Substitutions in a minibinder against ribosomal protein mL67

Our target is the large ribosomal subunit protein mL67 from Mucorales.

Here is its sequence: MSTHSIYLFRHIQSNQVLVSTRQILKNKVLEQLQHAGRPVRLRRDLWRPVVALTGFDSENSAQAVSDALLHRSKARQLEFATKQEHLARPKRLRQVDENDLLEKSVTSLREALEAVSPKYIKDGAKLTALWEQSRFIDLKGDAEWPAFLEHGELALKNNRFVSAESS

We start from this 67-residue minibinder: DDEEFSAEAIFKVLFYWAARGLGFSEREIRRLERRLKRVYREFERRYPGEDDEDVMYGYLERWLRRQ

Backbone model:
């Protein structure tokens, strides 16, 4: 069956999250950081998988979820960069807010799926989220994951996504 | 494969961070971005093979202060 996927990666030090439609991070994904409030080192080996979201039946449905995530991520970055109240806080408190970015990104994934699903996720469709750590599943915020989403464990080799193998 | 981020892609992100740190407006940043490829080529010519983020950031900051 034809499938499309999106992949979330986190920075191991800052928990900033990048969204990719590929199993590896290409140069263009760095544009997602242009509004970041906290500079980080940009070496590719500092970015680790969080989740692979698989099973989209079209490129358009995967792109719709990706676009929703990117919109939410940009809004968060702009909030930190422009809010006078946030900027007036001591540096350590701003760092605590910014270190909460993994949880915010996982919550955004649930919200994006909810927002996108009426138009782009057909009734009876099933998507699969493959998590690098099962504890990330709980970072969804106050609502439950959509019923169409199944959860599993991500297989990695050398800190990269791998295809499932059949024996 | 094991493709690393290119120095030019890193340079572009550092440009945005440096420009905002110096107080440029979004309009000014978009205008300056149009010149960024030429600035990167000049950086690469002057410092061949250089990919240290602190060196790139300093170069960008000096360039931006002249703008």
């Amino acid at each position: 069956m034809s499938t499309h996927s999106i992949y979330l990666f986190r920075h191991i030090q800052s928990n900033q999250v990048l969204v990719s439609t590929r199993q590896i991070l290409k140069n263009k994904v760095l544009e997602q950081l242009q509004h970041a409030g906290r500079p980080v080192r940009l070496r590719r080996d500092l970015w680790r998988p969080v989740v692979a979201l698989t099973g989209f039946d079209s490129e358009n449905s995967a792109q719709a979820v990706s676009d929703a995530l990117l919109h939410r991520s940009k809004a968060r970055q702009l909030e930190f960069a422009t809010k006078q109240e946030h900027l007036a806080r001591p540096k350590r408190l701003r760092q605590v807010d910014e270190n909460d970015l993994l949880e915010k990104s996982v919550t955004s994934l649930r919200e994006a799926l909810e927002a996108v699903s009426p138009k782009y996720i057909k009734d009876g469709a099933k998507l699969t989220a493959l998590w690098e750590q099962s504890r990330f599943i709980d970072l969804k915020g106050d609502a439950e994951w959509p019923a169409f989403l199944e959860h599993g464990e991500l297989a990695l080799k050398n800190n990269r996504f791998v295809s499932a193998e059949s024996s | 494969d094991d493709e690393e981020f290119s120095a030019e892609a890193i340079f572009k992100v550092l440009f945005y961070w440096a420009a905002r740190g110096l107080g440029f407006s979004e309009r000014e940043i978009r205008r300056l971005e149009r010149r960024l490829k030429r600035v990167y080529r000049e950086f690469e010519r002057r410092y061949p093979g250089e990919d240290d983020e602190d060196v790139m950031y300093g170069y960008l900051e000096r360039w931006l202060r002249r703008q």

All structures here are predictions, and every change in binding is computed from them rather than measured.

1. With the starting design as our template, we begin with R20K in the binder's first helix. R20 lies against the target's H35 and hydrogen bonds to both H35 and the backbone of Q34. Predicted affinity is lower. Lysine keeps both hydrogen bonds but no longer rests against H35, which suggests that arginine's broad, flat end contributes something beyond its charge.

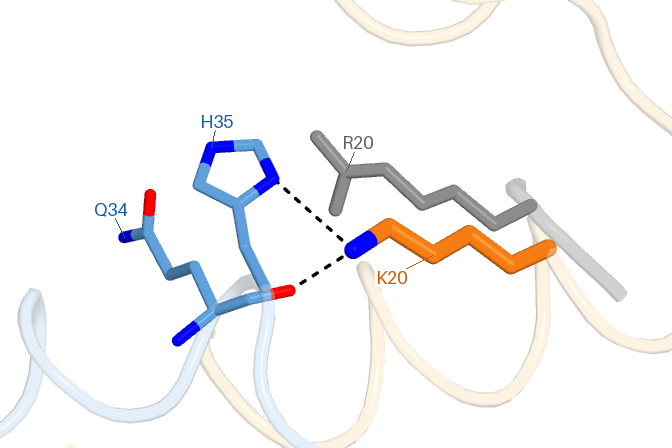
R20K beside target Q34 and H35, with the old side chain in gray, the new one in orange and the target's residues in blue. Each close-up shows one of several predicted models, with close polar atoms joined by dashes; only those that persist from model to model count as bonds in the text.

2. This variant combines K12Y in the first helix with E53Y in the third. K12 forms a salt bridge with target E31, while E53 lies along target R41, pairs with its charge and hydrogen bonds to the backbone of L42. Predicted binding is greatly reduced. Y12 finds no steady partner, and Y53 only grazes target P39, V40 and R41. Losing the polar contacts probably matters, though we cannot divide the blame between the substitutions.

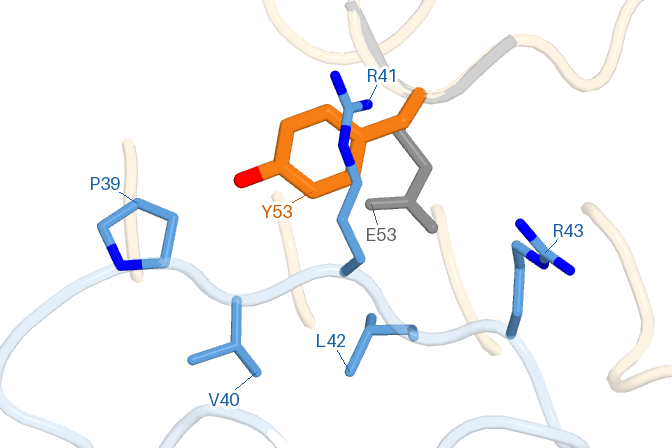
E53Y with the target stretch from P39 to R43.

3. Next comes W17V, in the first helix. The tryptophan donates a hydrogen bond to the backbone of target L33 and leans on P39 and L42. The variant has lower predicted affinity. Valine touches target R38 and P39, but it has no side-chain donor and falls short of L42, so both the size and the NH of the indole ring seem useful.

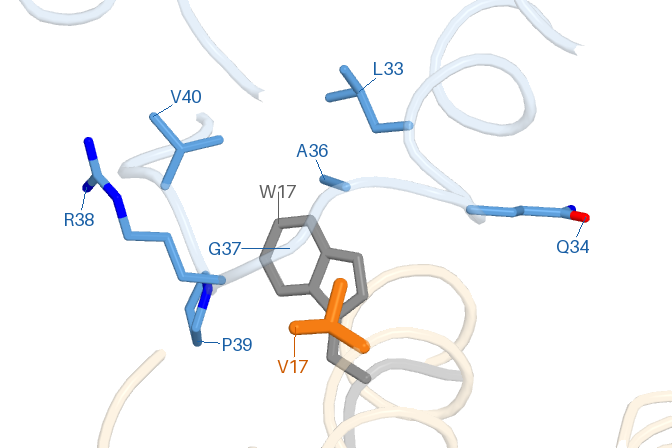
W17V among target residues including L33, R38 and P39.

4. Now take A9N together with R20H, both in the first helix. A9 sits against target N27, and R20 engages target Q34 and H35. Predicted affinity is far lower, and the binder cannot be placed reliably on the target. Asparagine may crowd a close approach, or histidine may lack arginine's reach, but we have no dependable contacts to check either idea.

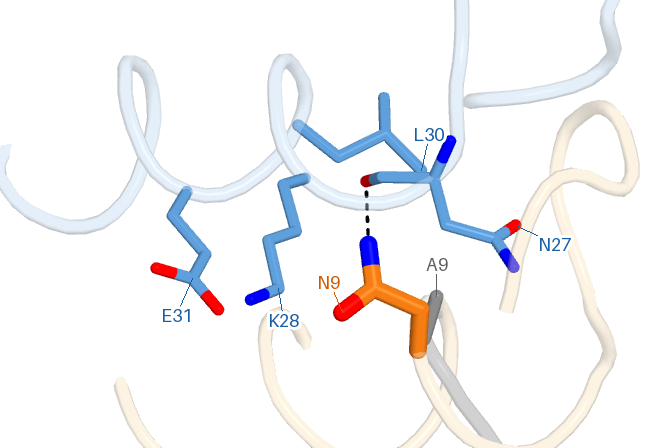
A9N near target N27, K28, L30 and E31.

5. V13A changes a first-helix residue that nestles against the target's L30 and L42. Here predicted binding is reduced. Alanine loses L30 and only brushes L42. The likely reason is that valine's branches fill hydrophobic space between these leucines that a lone methyl group leaves empty.

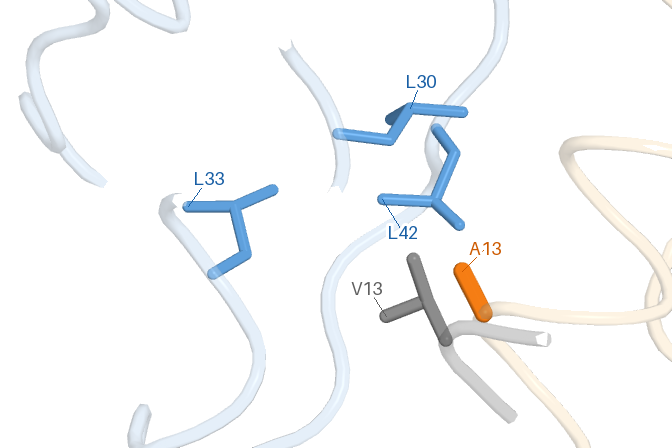
V13A with target L30, L33 and L42.

6. Staying in that helix, we pair I10Y with Y16T. I10 contacts target L42, and Y16 lies against target Q34. We see a large reduction in predicted binding, with no trustworthy arrangement of the complex. Tyrosine could be too bulky beside L42 and threonine too short to cover Q34, but this variant separates neither effect.

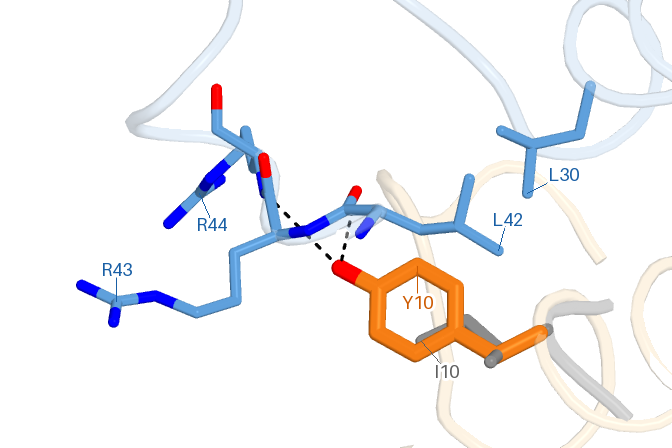
I10Y near target L30, L42, R43 and R44.

7. What about E53D? The binder's glutamate runs alongside target R41, forms a salt bridge with it and accepts a hydrogen bond from the L42 backbone. Predicted affinity is much lower, and the binder's position becomes uncertain. Aspartate carries the same charge on a chain one carbon shorter, so charge alone is evidently insufficient. Reaching the target's backbone may be what counts.

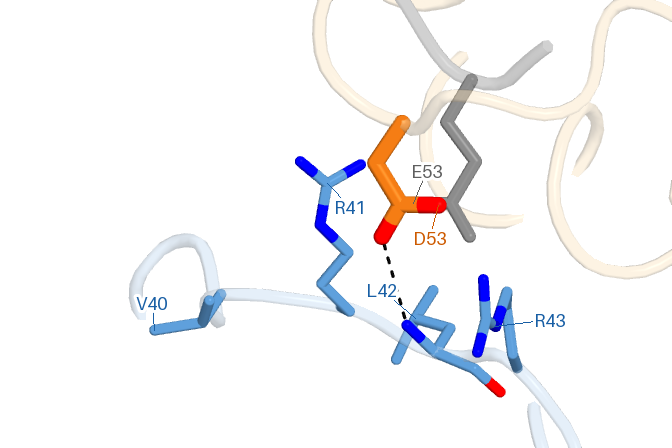
E53D beside target V40, R41, L42 and R43.

8. V13F and Y16H come together in the first helix. V13 meets the target's L30 and L42, and Y16 meets its Q34. Predicted binding is sharply reduced, leaving no reliable complex to inspect. Since alanine also fares worse at binder position 13, that space may suit a medium-sized side chain, although Y16H could equally account for this loss.

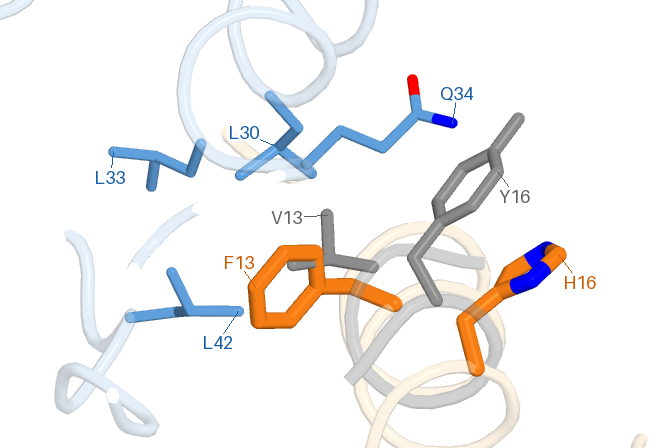
V13F and Y16H with target L30, L33, Q34 and L42.

9. This variant carries F5V and E53F. F5, in the binder's opening loop, sits in a pocket lined by target L25, K26, N27, V29, L30, L42, R43, R44 and W47, while E53 holds target R41 and L42. The result is far lower predicted affinity, and no convincing placement emerges. Valine would probably underfill the pocket, and a phenylalanine side chain at position 53 cannot hydrogen bond to the backbone. Either could be responsible.

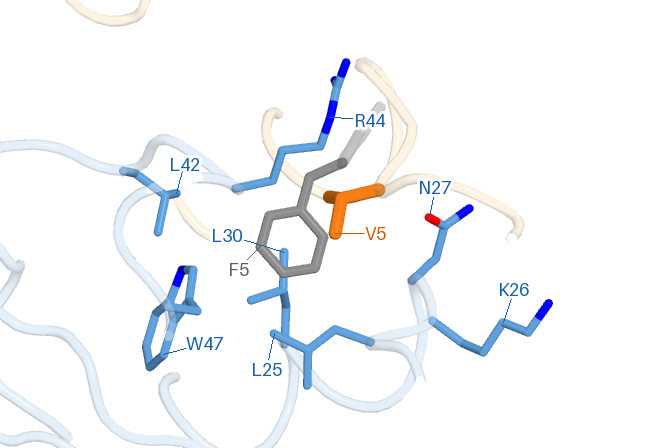
F5V among target residues including L25, L30, L42 and W47.

10. F5Y, on its own, adds a hydroxyl to the ring that sits among target L25, L30, L42 and W47. Predicted binding is strongly reduced. Tyrosine stays in the pocket and even hydrogen bonds to target W47 and the L42 backbone, while its own backbone bonds to N27. It does, however, lose close packing with target K26, N27 and V29. These contacts do not readily explain so large a loss; perhaps burying the hydroxyl and shifting the ring cost more than the new bonds repay.

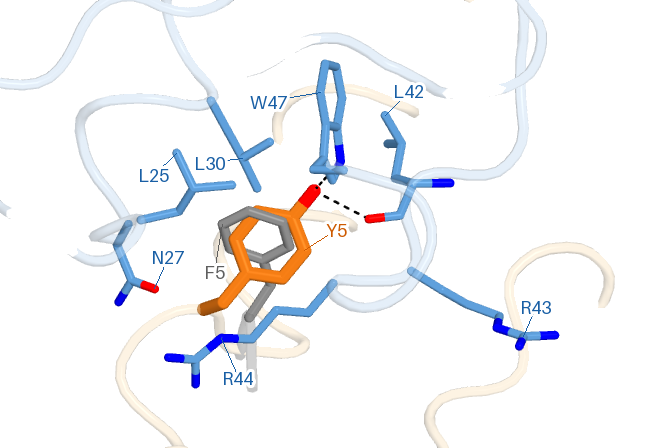
F5Y surrounded by target residues including N27, L30, L42 and W47.

11. With A9G we return to the first helix, where the alanine's methyl group touches target N27. Predicted affinity comes out lower. Glycine makes only glancing contact with target N27 and L30, and although the binder's opening loop picks up salt bridges, its F5 loses touch with target L42. Alanine probably helps both by filling a small gap and by steadying the helix.

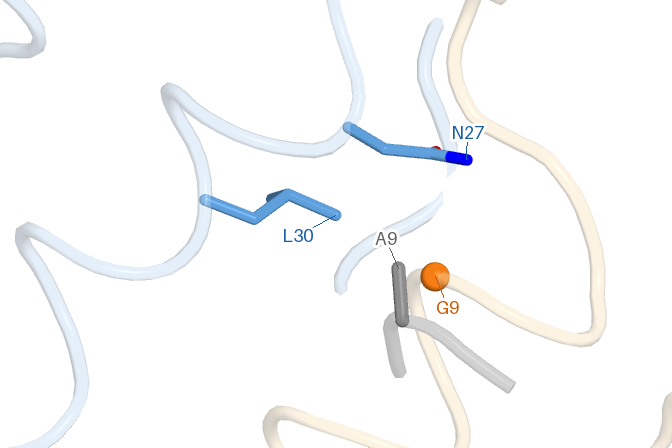
A9G next to target N27 and L30.

12. Consider F5A with E53Y. These replace the ring in the target's leucine-lined pocket and the glutamate that engages target R41 and L42. Predicted binding is greatly reduced, and where the binder would sit is unclear. As in variant 9, we may be seeing an emptied pocket, a lost backbone hydrogen bond or both.

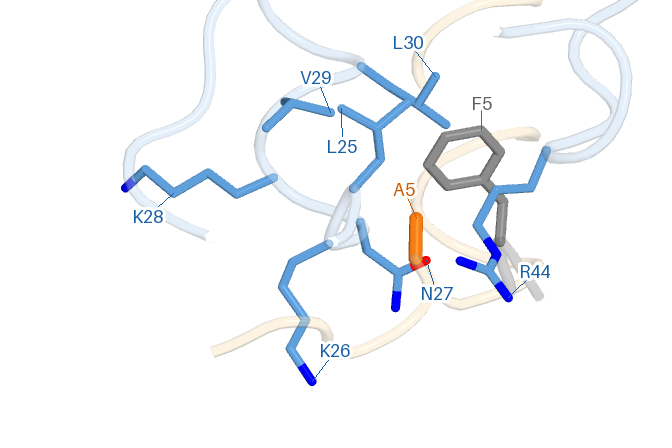
F5A, with the variant laid onto the template's pose, near target residues including L25, N27, L30 and R44.

13. Now we combine D2E in the opening loop with W17L in the first helix. D2 uses its backbone to hydrogen bond to target R44, and W17 bonds to the target's L33 backbone while covering P39 and L42. This pair gives much lower predicted affinity. E2 forms a salt bridge with target R22, but L17 merely skims target L33, Q34, A36 and P39. Losing the indole is a plausible cause, given W17V, though D2E may contribute.

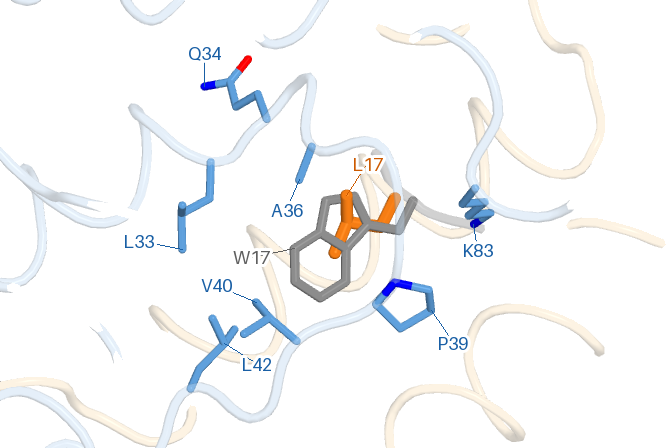
W17L with target residues including L33, Q34, A36, P39 and L42.

14. Here the substitutions are D2K and Y40F. D2 has its backbone hydrogen bond to target R44, whereas Y40, in the binder's second helix, has no lasting contact with the target. Predicted affinity is higher, and this variant becomes the template, carrying both substitutions forward. Neither K2 nor F40 touches the target consistently, so the contacts do not explain the gain. Phenylalanine might suit the binder's own fold better, but that is conjecture.

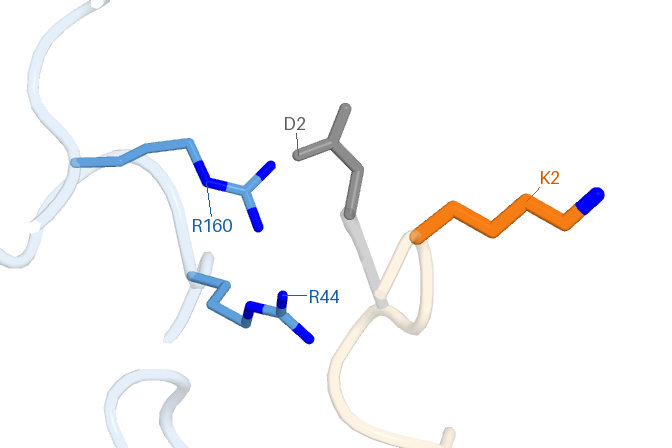
D2K shown with target R44 and R160.

15. On the new template we try E4Y, at a loop position that lightly touches target N27 and R44. Predicted binding is reduced. Tyrosine makes only faint contact with target R43, R44 and D45. It seems to give up a negative charge near the target's arginines without finding a place to bury its ring.

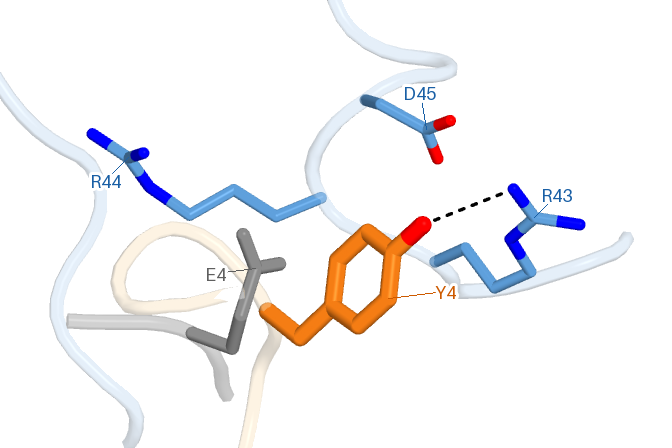
E4Y beside target R43, R44 and D45.

16. This variant joins E3S in the opening loop to E26P in the second helix. In the template, E3 forms a salt bridge with target K26, a hydrogen bond with N27 and a backbone hydrogen bond with R44, while the binder's E26 just reaches target H35. Predicted binding is essentially unchanged, and we keep the template. S3 only grazes target R44, P26 has no steady partner, and binder R20 gains a hydrogen bond to the target's A36 backbone. The lost contacts may be worth little, or the two substitutions may offset each other.

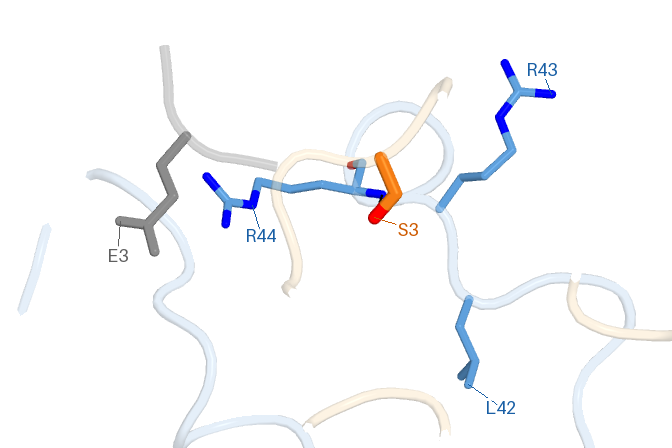
E3S, with the old binder laid onto the new pose, near target L42, R43 and R44.

17. We turn to E53Q in the third helix. In the current template, the glutamate rests against target R41 and L42 and hydrogen bonds to the L42 backbone. Predicted binding is improved, so E53Q joins the template. Glutamine still lies along target R41 and now bonds to the backbones of both V40 and L42. Its amide has glutamate's reach but can donate a hydrogen bond as well as accept one, which probably suits this exposed backbone. That reading also fits the losses with the shorter aspartate and with the variants carrying aromatic rings here.

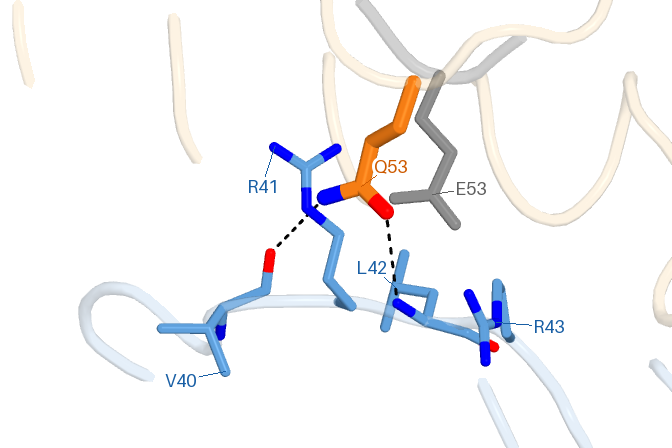
E53Q alongside target V40, R41, L42 and R43.

18. K2D restores the original aspartate in the opening loop, where the lysine has no steady target contact. Predicted affinity is about the same, and the template keeps K2. Aspartate finds no regular partner either. Charge here therefore seems to matter little, which points to Y40F as the likelier source of the gain in variant 14, although that substitution is never tested alone.

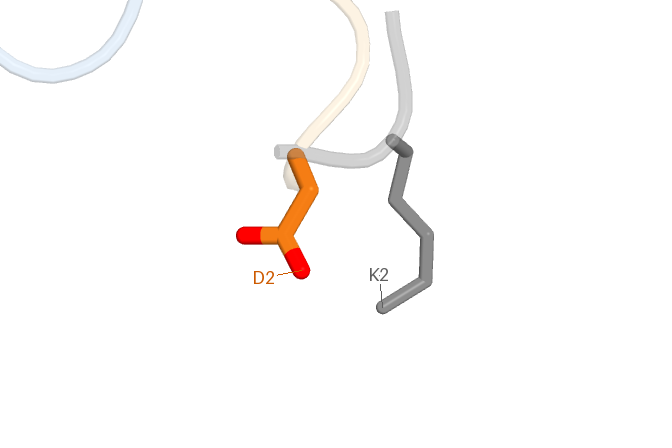
K2D on the binder, with no target residue near enough to be drawn.

The best design overall is variant 17, which carries D2K, Y40F and E53Q. Its predicted affinity is far higher than that of the starting design, and its interface is modelled with confidence.

Here is its sequence: DKEEFSAEAIFKVLFYWAARGLGFSEREIRRLERRLKRVFREFERRYPGEDDQDVMYGYLERWLRRQ

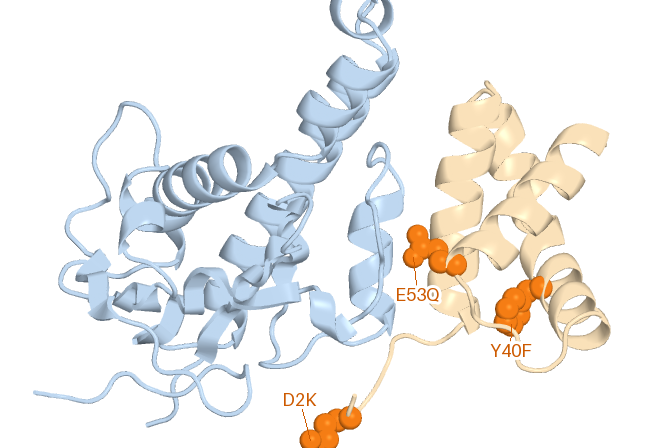
The whole final complex, with the target in pale blue, the binder in pale orange and the side chains that differ from the start as orange spheres.

So what does this target want from a binder? The predictions favor closely fitted hydrophobic side chains around the target's L30 and L42. That means phenylalanine at binder position 5, filling the pocket that extends to target L25 and W47, with alanine at 9 and valine at 13. Further along the helix, they favor tryptophan at 17 and arginine at 20, whose broad side chains hydrogen bond to the target's backbone at L33 and Q34. Binder I10 and Y16 also sit in the interface, though we never see either changed alone.

On the third helix, the predictions favor glutamine at 53 to pair with the backbone of target V40 and L42, while the untested binder D54 supplies a salt bridge to target R41. An acidic residue suits position 4 better than tyrosine, position 2 accepts either charge, and phenylalanine at 40 may help from outside the interface.

The changes to avoid, by these predictions, are adding a hydroxyl at position 5, shrinking the side chains at 9, 13 or 17, and assuming that the same charge makes an equivalent residue at 20 or 53. Aromatic rings at 53 also look unfavorable, though they appear only alongside other substitutions.